The target is a gamma-glutamylcyclotransferase family protein from Rubinisphaera.

Target sequence: MADATTEYLFVYGTLKRGFCREIALSGQHFVAEVATQPEFHLVDCGSYPGLMRQQPGRSIRGELFAIQPRLWNKLDKIEGTDIGLYRRIPVQLLAPYDNLVVQTYEYLGNPASLRDCGDCWTKQKSG

Starting binder sequence: QYFFFFFNSPLEAIPGARFYVFMGGTPKKFAEEVLKNVPNLSEEIKEMLEEMKSFETKEELEKWVEEYKKKLQ

All structures and binding effects described here come from computation, not from measurement.

## Mutant 1: position 11

The interface after Leu11Gln is predicted to be more stable. Leu11, in the binder's first helix, packs against target Ile83, and glutamine keeps that contact, so the contacts alone do not explain the gain. One possibility is that the site suits a side chain with a hydrocarbon stem and a polar tip. This mutant becomes the working design.

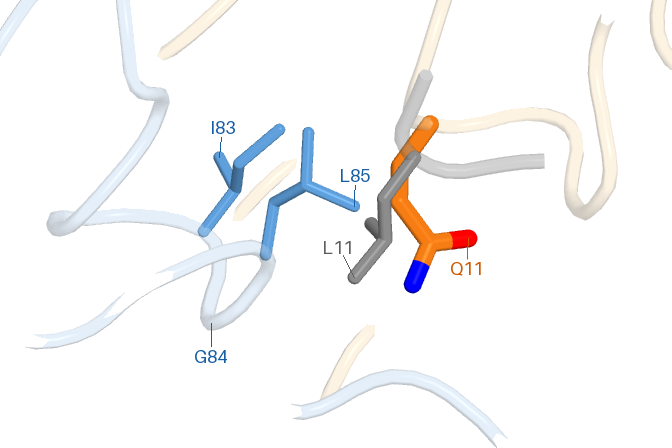
Leu11Gln beside target Ile83, Gly84 and Leu85, with the old side chain in gray, the new one in orange and target residues in blue. The close-ups each come from a single predicted structure, whose polar contacts are dashed; the description keeps to bonds found in a majority of the models.

## Mutant 2: positions 19 and 69

The predicted consequence of Phe19Gly/Lys69Arg is greatly weakened binding, with no reliable placement on the target. In the working design, Phe19 of helix 1 rests on target Arg21, Ile23 and Ile78. Lys69 of helix 4 lies against target Asp82 and Ile83 and forms a salt bridge with the aspartate. Arginine keeps the charge, whereas glycine removes a whole side chain and destabilizes helices. That makes position 19 the likelier culprit, though the two are not separated. Neither mutation is kept.

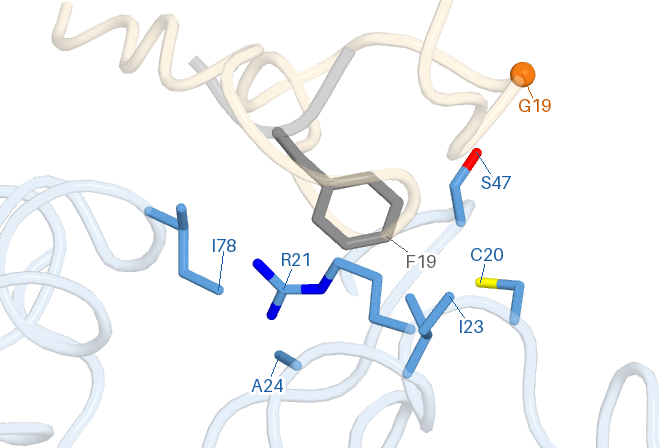
Phe19Gly, overlaid on the working design's pose, near target Arg21, Ile23 and Ile78.

## Mutant 3: positions 3 and 18

For Phe3Tyr/Arg18Leu, computed binding is far lower, and no dependable complex emerges. Phe3, in the binder's opening loop, has no consistent target contact. Arg18 of helix 1 packs on target Lys77, hydrogen-bonds to its backbone and forms a salt bridge with target Asp82. Leucine can make neither polar interaction, which probably accounts for the loss. The working design stands.

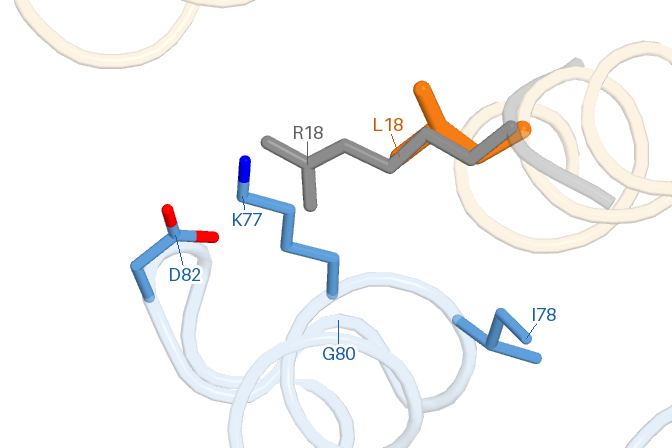
Arg18Leu with target Lys77, Ile78, Gly80 and Asp82.

## Mutant 4: positions 19, 31 and 69

Phe19Ile/Ala31Glu/Lys69Arg makes predicted binding much weaker, leaving the binder's position uncertain. Ala31, in helix 2, makes no regular contact with the target. Isoleucine keeps position 19 hydrophobic, but its short, branched shape may not cover target Arg21, Ile23 and Ile78 as a ring does. Because Lys69Arg is also shared with mutant 2, it remains a suspect. The mutant is set aside.

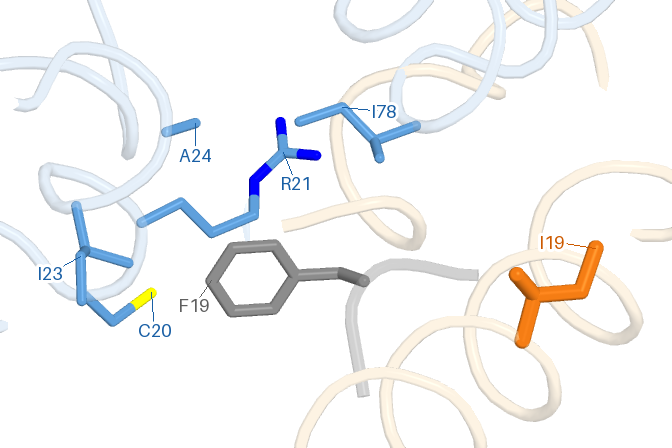
Phe19Ile, overlaid on the working design's pose, near target Arg21, Ile23 and Ile78.

## Mutant 5: positions 3, 6 and 14

Carrying Phe3Met/Phe6His/Ile14Phe, the binder is expected to bind more weakly than the working design. In the opening loop, Met3 only grazes target Lys125, and His6 packs on target Gly46 but lacks the backbone hydrogen bond that Phe6 makes to target Ser47. In helix 1, Phe14 meets target Ile83 as isoleucine did, while binder Glu12 stops packing on target Tyr48. These losses suggest a shifted fit along the target's loop, without identifying the mutation responsible. None is retained.

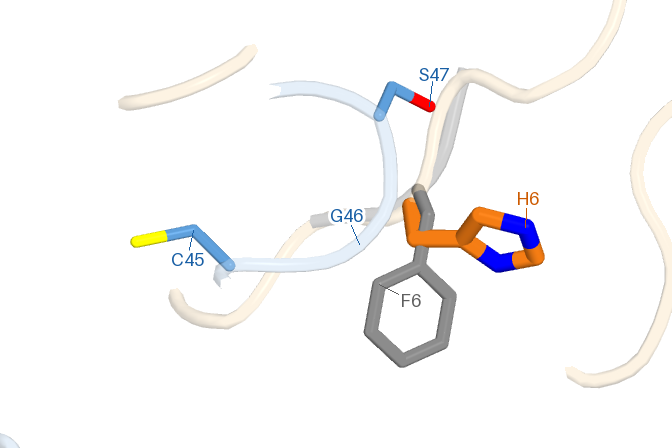
Phe6His alongside target Cys45, Gly46 and Ser47.

## Mutant 6: position 2

The interface after Tyr2Leu is modelled as about as stable as before. Neither side chain at this loop position holds a contact with the target, consistent with a tolerant site. Elsewhere, binder Lys58 no longer sits close to the similarly charged target Lys77, with no evident benefit. The working design keeps Tyr2.

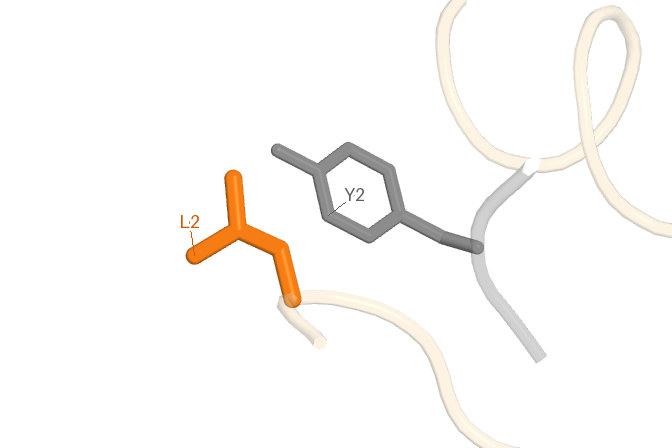
Tyr2Leu, with the earlier binder overlaid on the new pose and no target residue near enough to draw.

## Mutant 7: positions 7 and 22

The computed consequence of Phe7Tyr/Phe22Leu is strengthened binding. Loop position 7 has no persistent target contact before or after. In helix 1, Phe22 touches target Ile23, Ala24 and Lys74, whereas leucine touches only Lys74. Binder Phe5 now packs on target Ser47, and target Lys77 trades one positive neighbour, binder Lys58, for another, binder Arg18. The smaller leucine may let the binder settle differently, but neither mutation can be credited alone. Both join Gln11 in the working design.

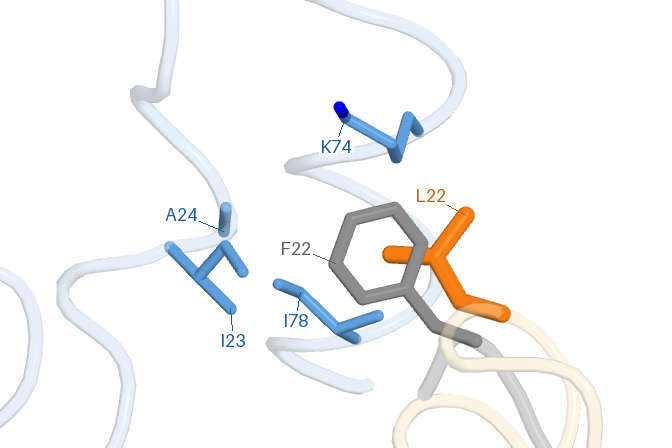
Phe22Leu among target Ile23, Ala24, Lys74 and Ile78.

## Mutant 8: positions 3, 18 and 69

For Phe3Ile/Arg18Leu/Lys69Glu, predicted binding is much lower, with no trustworthy docking arrangement. Binder Phe3 packs on target Cys20 in the current working design, so all three mutations alter contacting residues. Both positive partners of target Asp82 disappear, and Glu69 would bring a negative charge beside it. Replacing attraction with repulsion is a plausible cause, and the mutant is dropped.

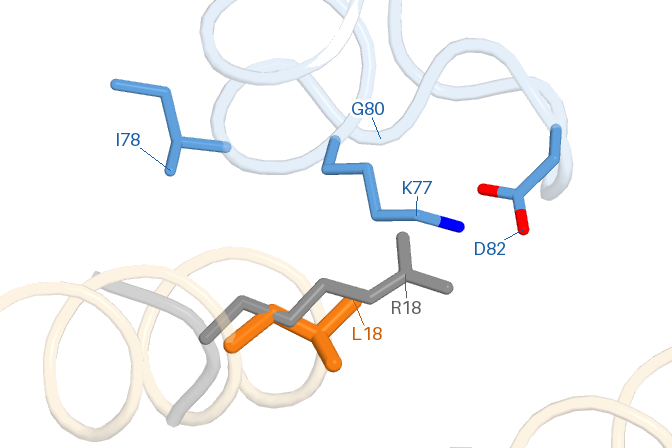
Arg18Leu, overlaid on the working design's pose, near target Lys77 and Asp82.

## Mutant 9: positions 3 and 15

Phe3Leu/Pro15Tyr makes modelled binding far weaker. Pro15 of helix 1 packs on target Ile83. Tyrosine instead hydrogen-bonds to target Arg21 and packs against it and target Tyr48, Ile78, Glu79 and Leu85. Meanwhile, Leu3 loses target Cys20, and binder Phe19 gives up target Ile78 as binder Leu22 gains it. The bulky ring may disturb its neighbours' fit, showing that extra contacts need not improve a prediction. The working design is unchanged.

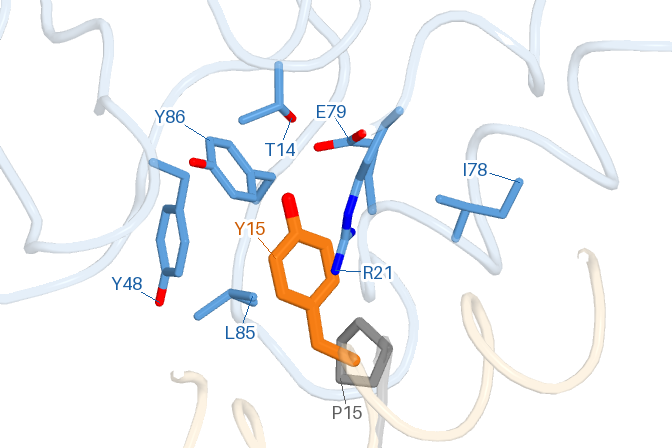
Pro15Tyr with target Arg21, Tyr48, Ile78, Glu79 and Leu85.

## Mutant 10: position 15

Carrying Pro15Ala, the binder is predicted to bind about as well as the working design. Alanine gives up proline's packing on target Ile83 and just brushes target Ile78 and Leu85, while binder Gln11 gains contact with Leu85. Set beside the tyrosine mutant, this suggests that small size matters more here than the proline ring itself. Pro15 stays.

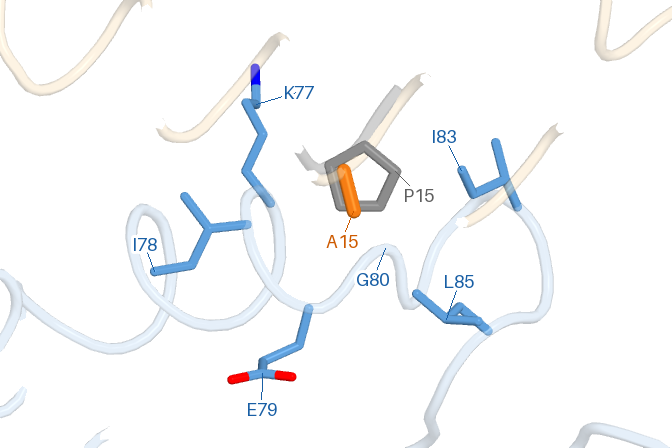
Pro15Ala near target Ile78, Ile83 and Leu85.

## Mutant 11: positions 6, 18 and 65

The interface after Phe6Leu/Arg18Glu/Val65Asn is predicted to be far less stable, and the binder finds no convincing position. Phe6 bonds to target Ser47 through the backbone, which leucine could in principle still do. Val65 of helix 4 only skims target Asp82 and Ile83. The charge reversal at position 18 is the likeliest cause, since glutamate would repel Asp82 and cannot donate arginine's hydrogen bond to the backbone of target Lys77. Nothing is carried forward.

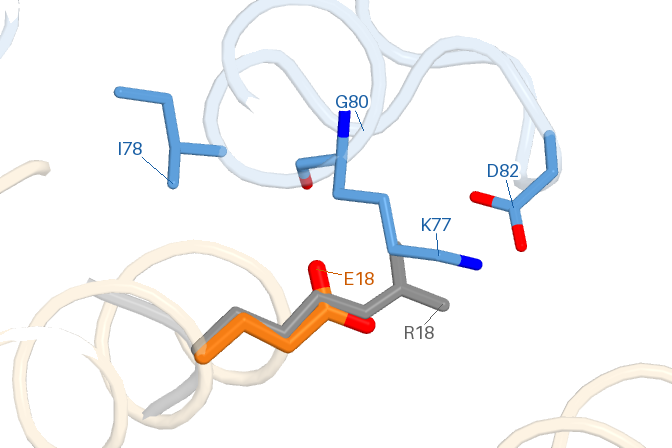
Arg18Glu, overlaid on the working design's pose, near target Lys77 and Asp82.

## Mutant 12: positions 19, 69 and 72

The expected consequence of Phe19Tyr/Lys69Glu/Leu72Gly is sharply weakened binding, with no well-defined complex. Tyrosine adds a hydroxyl to the ring that packs on target Arg21, Ile23 and Ile78. In helix 4, Glu69 reverses the charge facing target Asp82, and Gly72 removes a leucine that covers target Ile83. Any of these could contribute, and all are discarded.

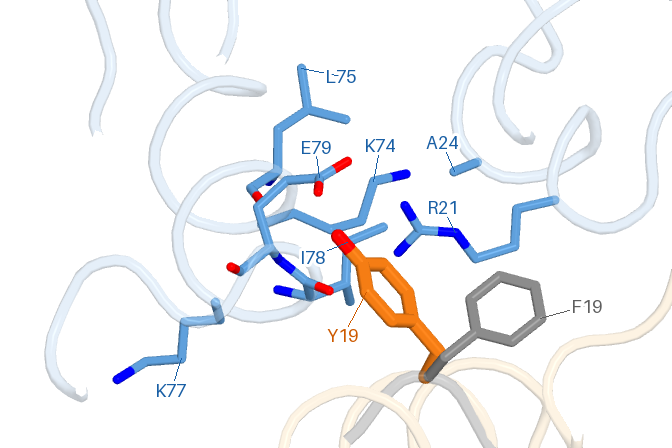
Phe19Tyr, overlaid on the working design's pose, near target Arg21, Ala24 and Ile78.

## Mutant 13: positions 15, 19 and 69

For Pro15Trp/Phe19Trp/Lys69Tyr, modelled binding is far lower, and the binder cannot be placed with confidence. Two tryptophans, one helical turn apart, must fit where proline meets target Ile83 and phenylalanine meets target Arg21, Ile23 and Ile78. Crowding seems likely, and uncharged Tyr69 also forfeits the salt bridge to target Asp82. The working design remains in place.

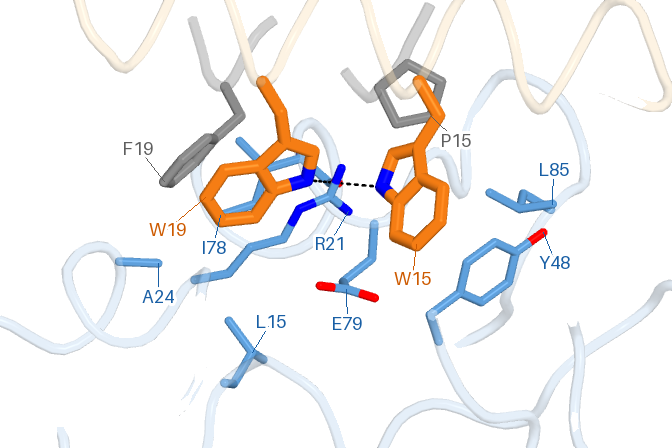
Pro15Trp and Phe19Trp with target Arg21, Tyr48, Ile78 and Leu85.

## Mutant 14: positions 5, 11 and 15

Phe5His/Gln11Leu/Pro15Lys makes computed binding much weaker. His5 keeps phenylalanine's contact with target Ser47 but loses target Cys20. Leu11 packs on target Ile83 and Leu85, but cannot make the hydrogen bond to the Ile83 backbone that Gln11 shows in the working design. That bond offers a possible reason for the outcome of mutant 1. Lys15 leaves Ile83 for target Tyr48 and Leu85 and forms a salt bridge with target Glu79, while binder Glu12 gains a hydrogen bond to target Tyr107. These gains apparently do not compensate, and the mutant is not adopted.

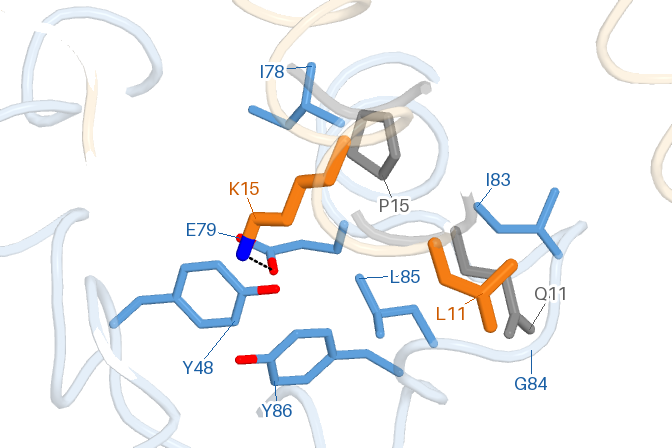
Pro15Lys and Gln11Leu with target Tyr48, Glu79, Ile83 and Leu85.

## Mutant 15: positions 18, 19 and 65

Carrying Arg18Ile/Phe19Leu/Val65Leu, the binder is expected to bind far more weakly, and its location on the target is unresolved. Isoleucine cannot reproduce arginine's polar links to target Lys77 and Asp82, and Leu19 offers less surface to target Arg21, Ile23 and Ile78. Val65 makes only glancing contact, so the helix 1 changes are the likelier explanation. Hydrophobicity alone seems insufficient here, and the working design is retained.

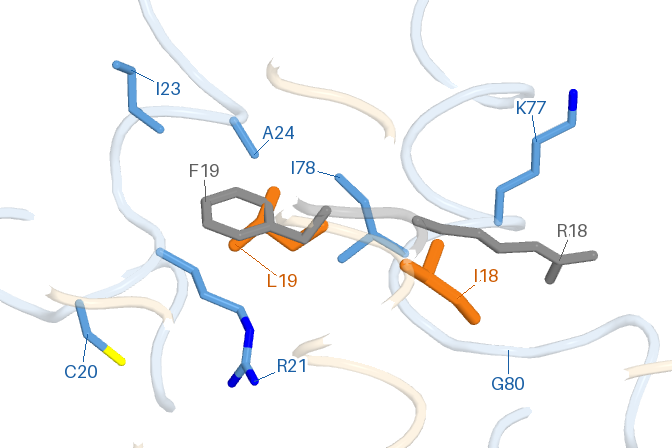
Phe19Leu and Arg18Ile with target Arg21, Ile23, Lys77 and Ile78.

## Mutant 16: positions 2, 58 and 68

The interface after Tyr2Leu/Lys58Glu/Tyr68Phe is predicted to be more stable. Leu2 still makes no lasting contact and had little effect alone, which points toward the two helix 4 mutations. Neither Lys58 nor Tyr68 holds a contact in the working design. Now Glu58 forms a salt bridge with target Lys77, and Phe68 packs on target Ile83. Binder Gln11 shifts its packing from Ile83 to target Leu85, and binder Arg18 no longer brings its charge close to that of Lys77. Charge pairing and added hydrophobic cover may both help. All three mutations are kept.

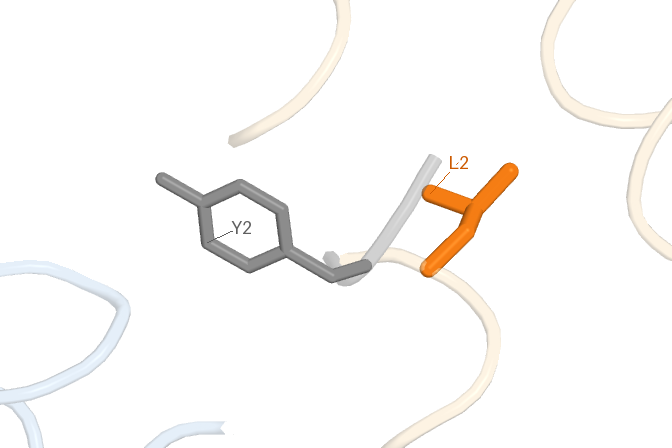
Tyr2Leu, with the earlier binder overlaid on the new pose and no target residue within drawing range.

## What the predictions favor

The best design overall is mutant 16, which differs from the start by Tyr2Leu/Phe7Tyr/Leu11Gln/Phe22Leu/Lys58Glu/Tyr68Phe. Its interface is confidently modelled, and its predicted binding is far stronger than the starting binder's.

Final binder sequence: QLFFFFYNSPQEAIPGARFYVLMGGTPKKFAEEVLKNVPNLSEEIKEMLEEMKSFETEEELEKWVEEFKKKLQ

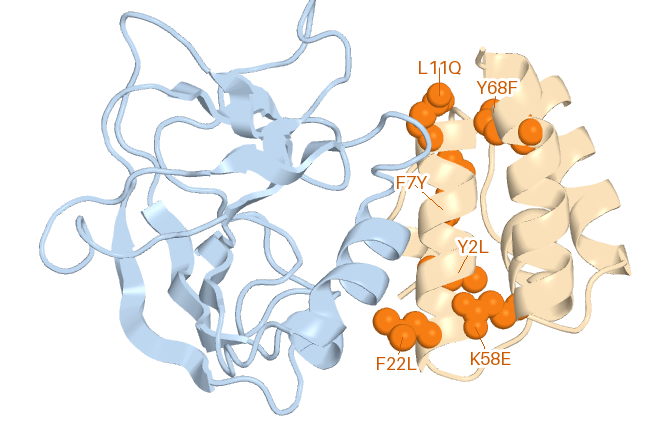
The final complex, with the target in pale blue, the binder in pale orange and side chains that differ from the start as orange spheres.

The predictions favor hydrophobic cover for target Ile83, supplied by binder Ile14, Pro15, Phe68, Leu72 and the stem of Lys69, with Gln11 hydrogen-bonding to its backbone. A second patch, target Arg21, Ile23 and Ile78, takes binder Phe19, supported by Leu22 on Ile78 and Met23 on Ile23. Binder Phe4, Phe5 and Phe6 lie along the target loop at Ser47, with backbone hydrogen bonds from positions 4 and 6, and binder Glu12 hydrogen-bonds to target Tyr48.

The favored charges are complementary: binder Arg18 and Lys69 for target Asp82, and binder Glu58 for target Lys77. Every mutant that alters Arg18, Phe19 or Lys69 loses a reliable pose, although none changes one of them alone. The predictions therefore favor keeping those three, keeping position 15 small, and avoiding bulky side chains there or negative charges at positions 18 and 69.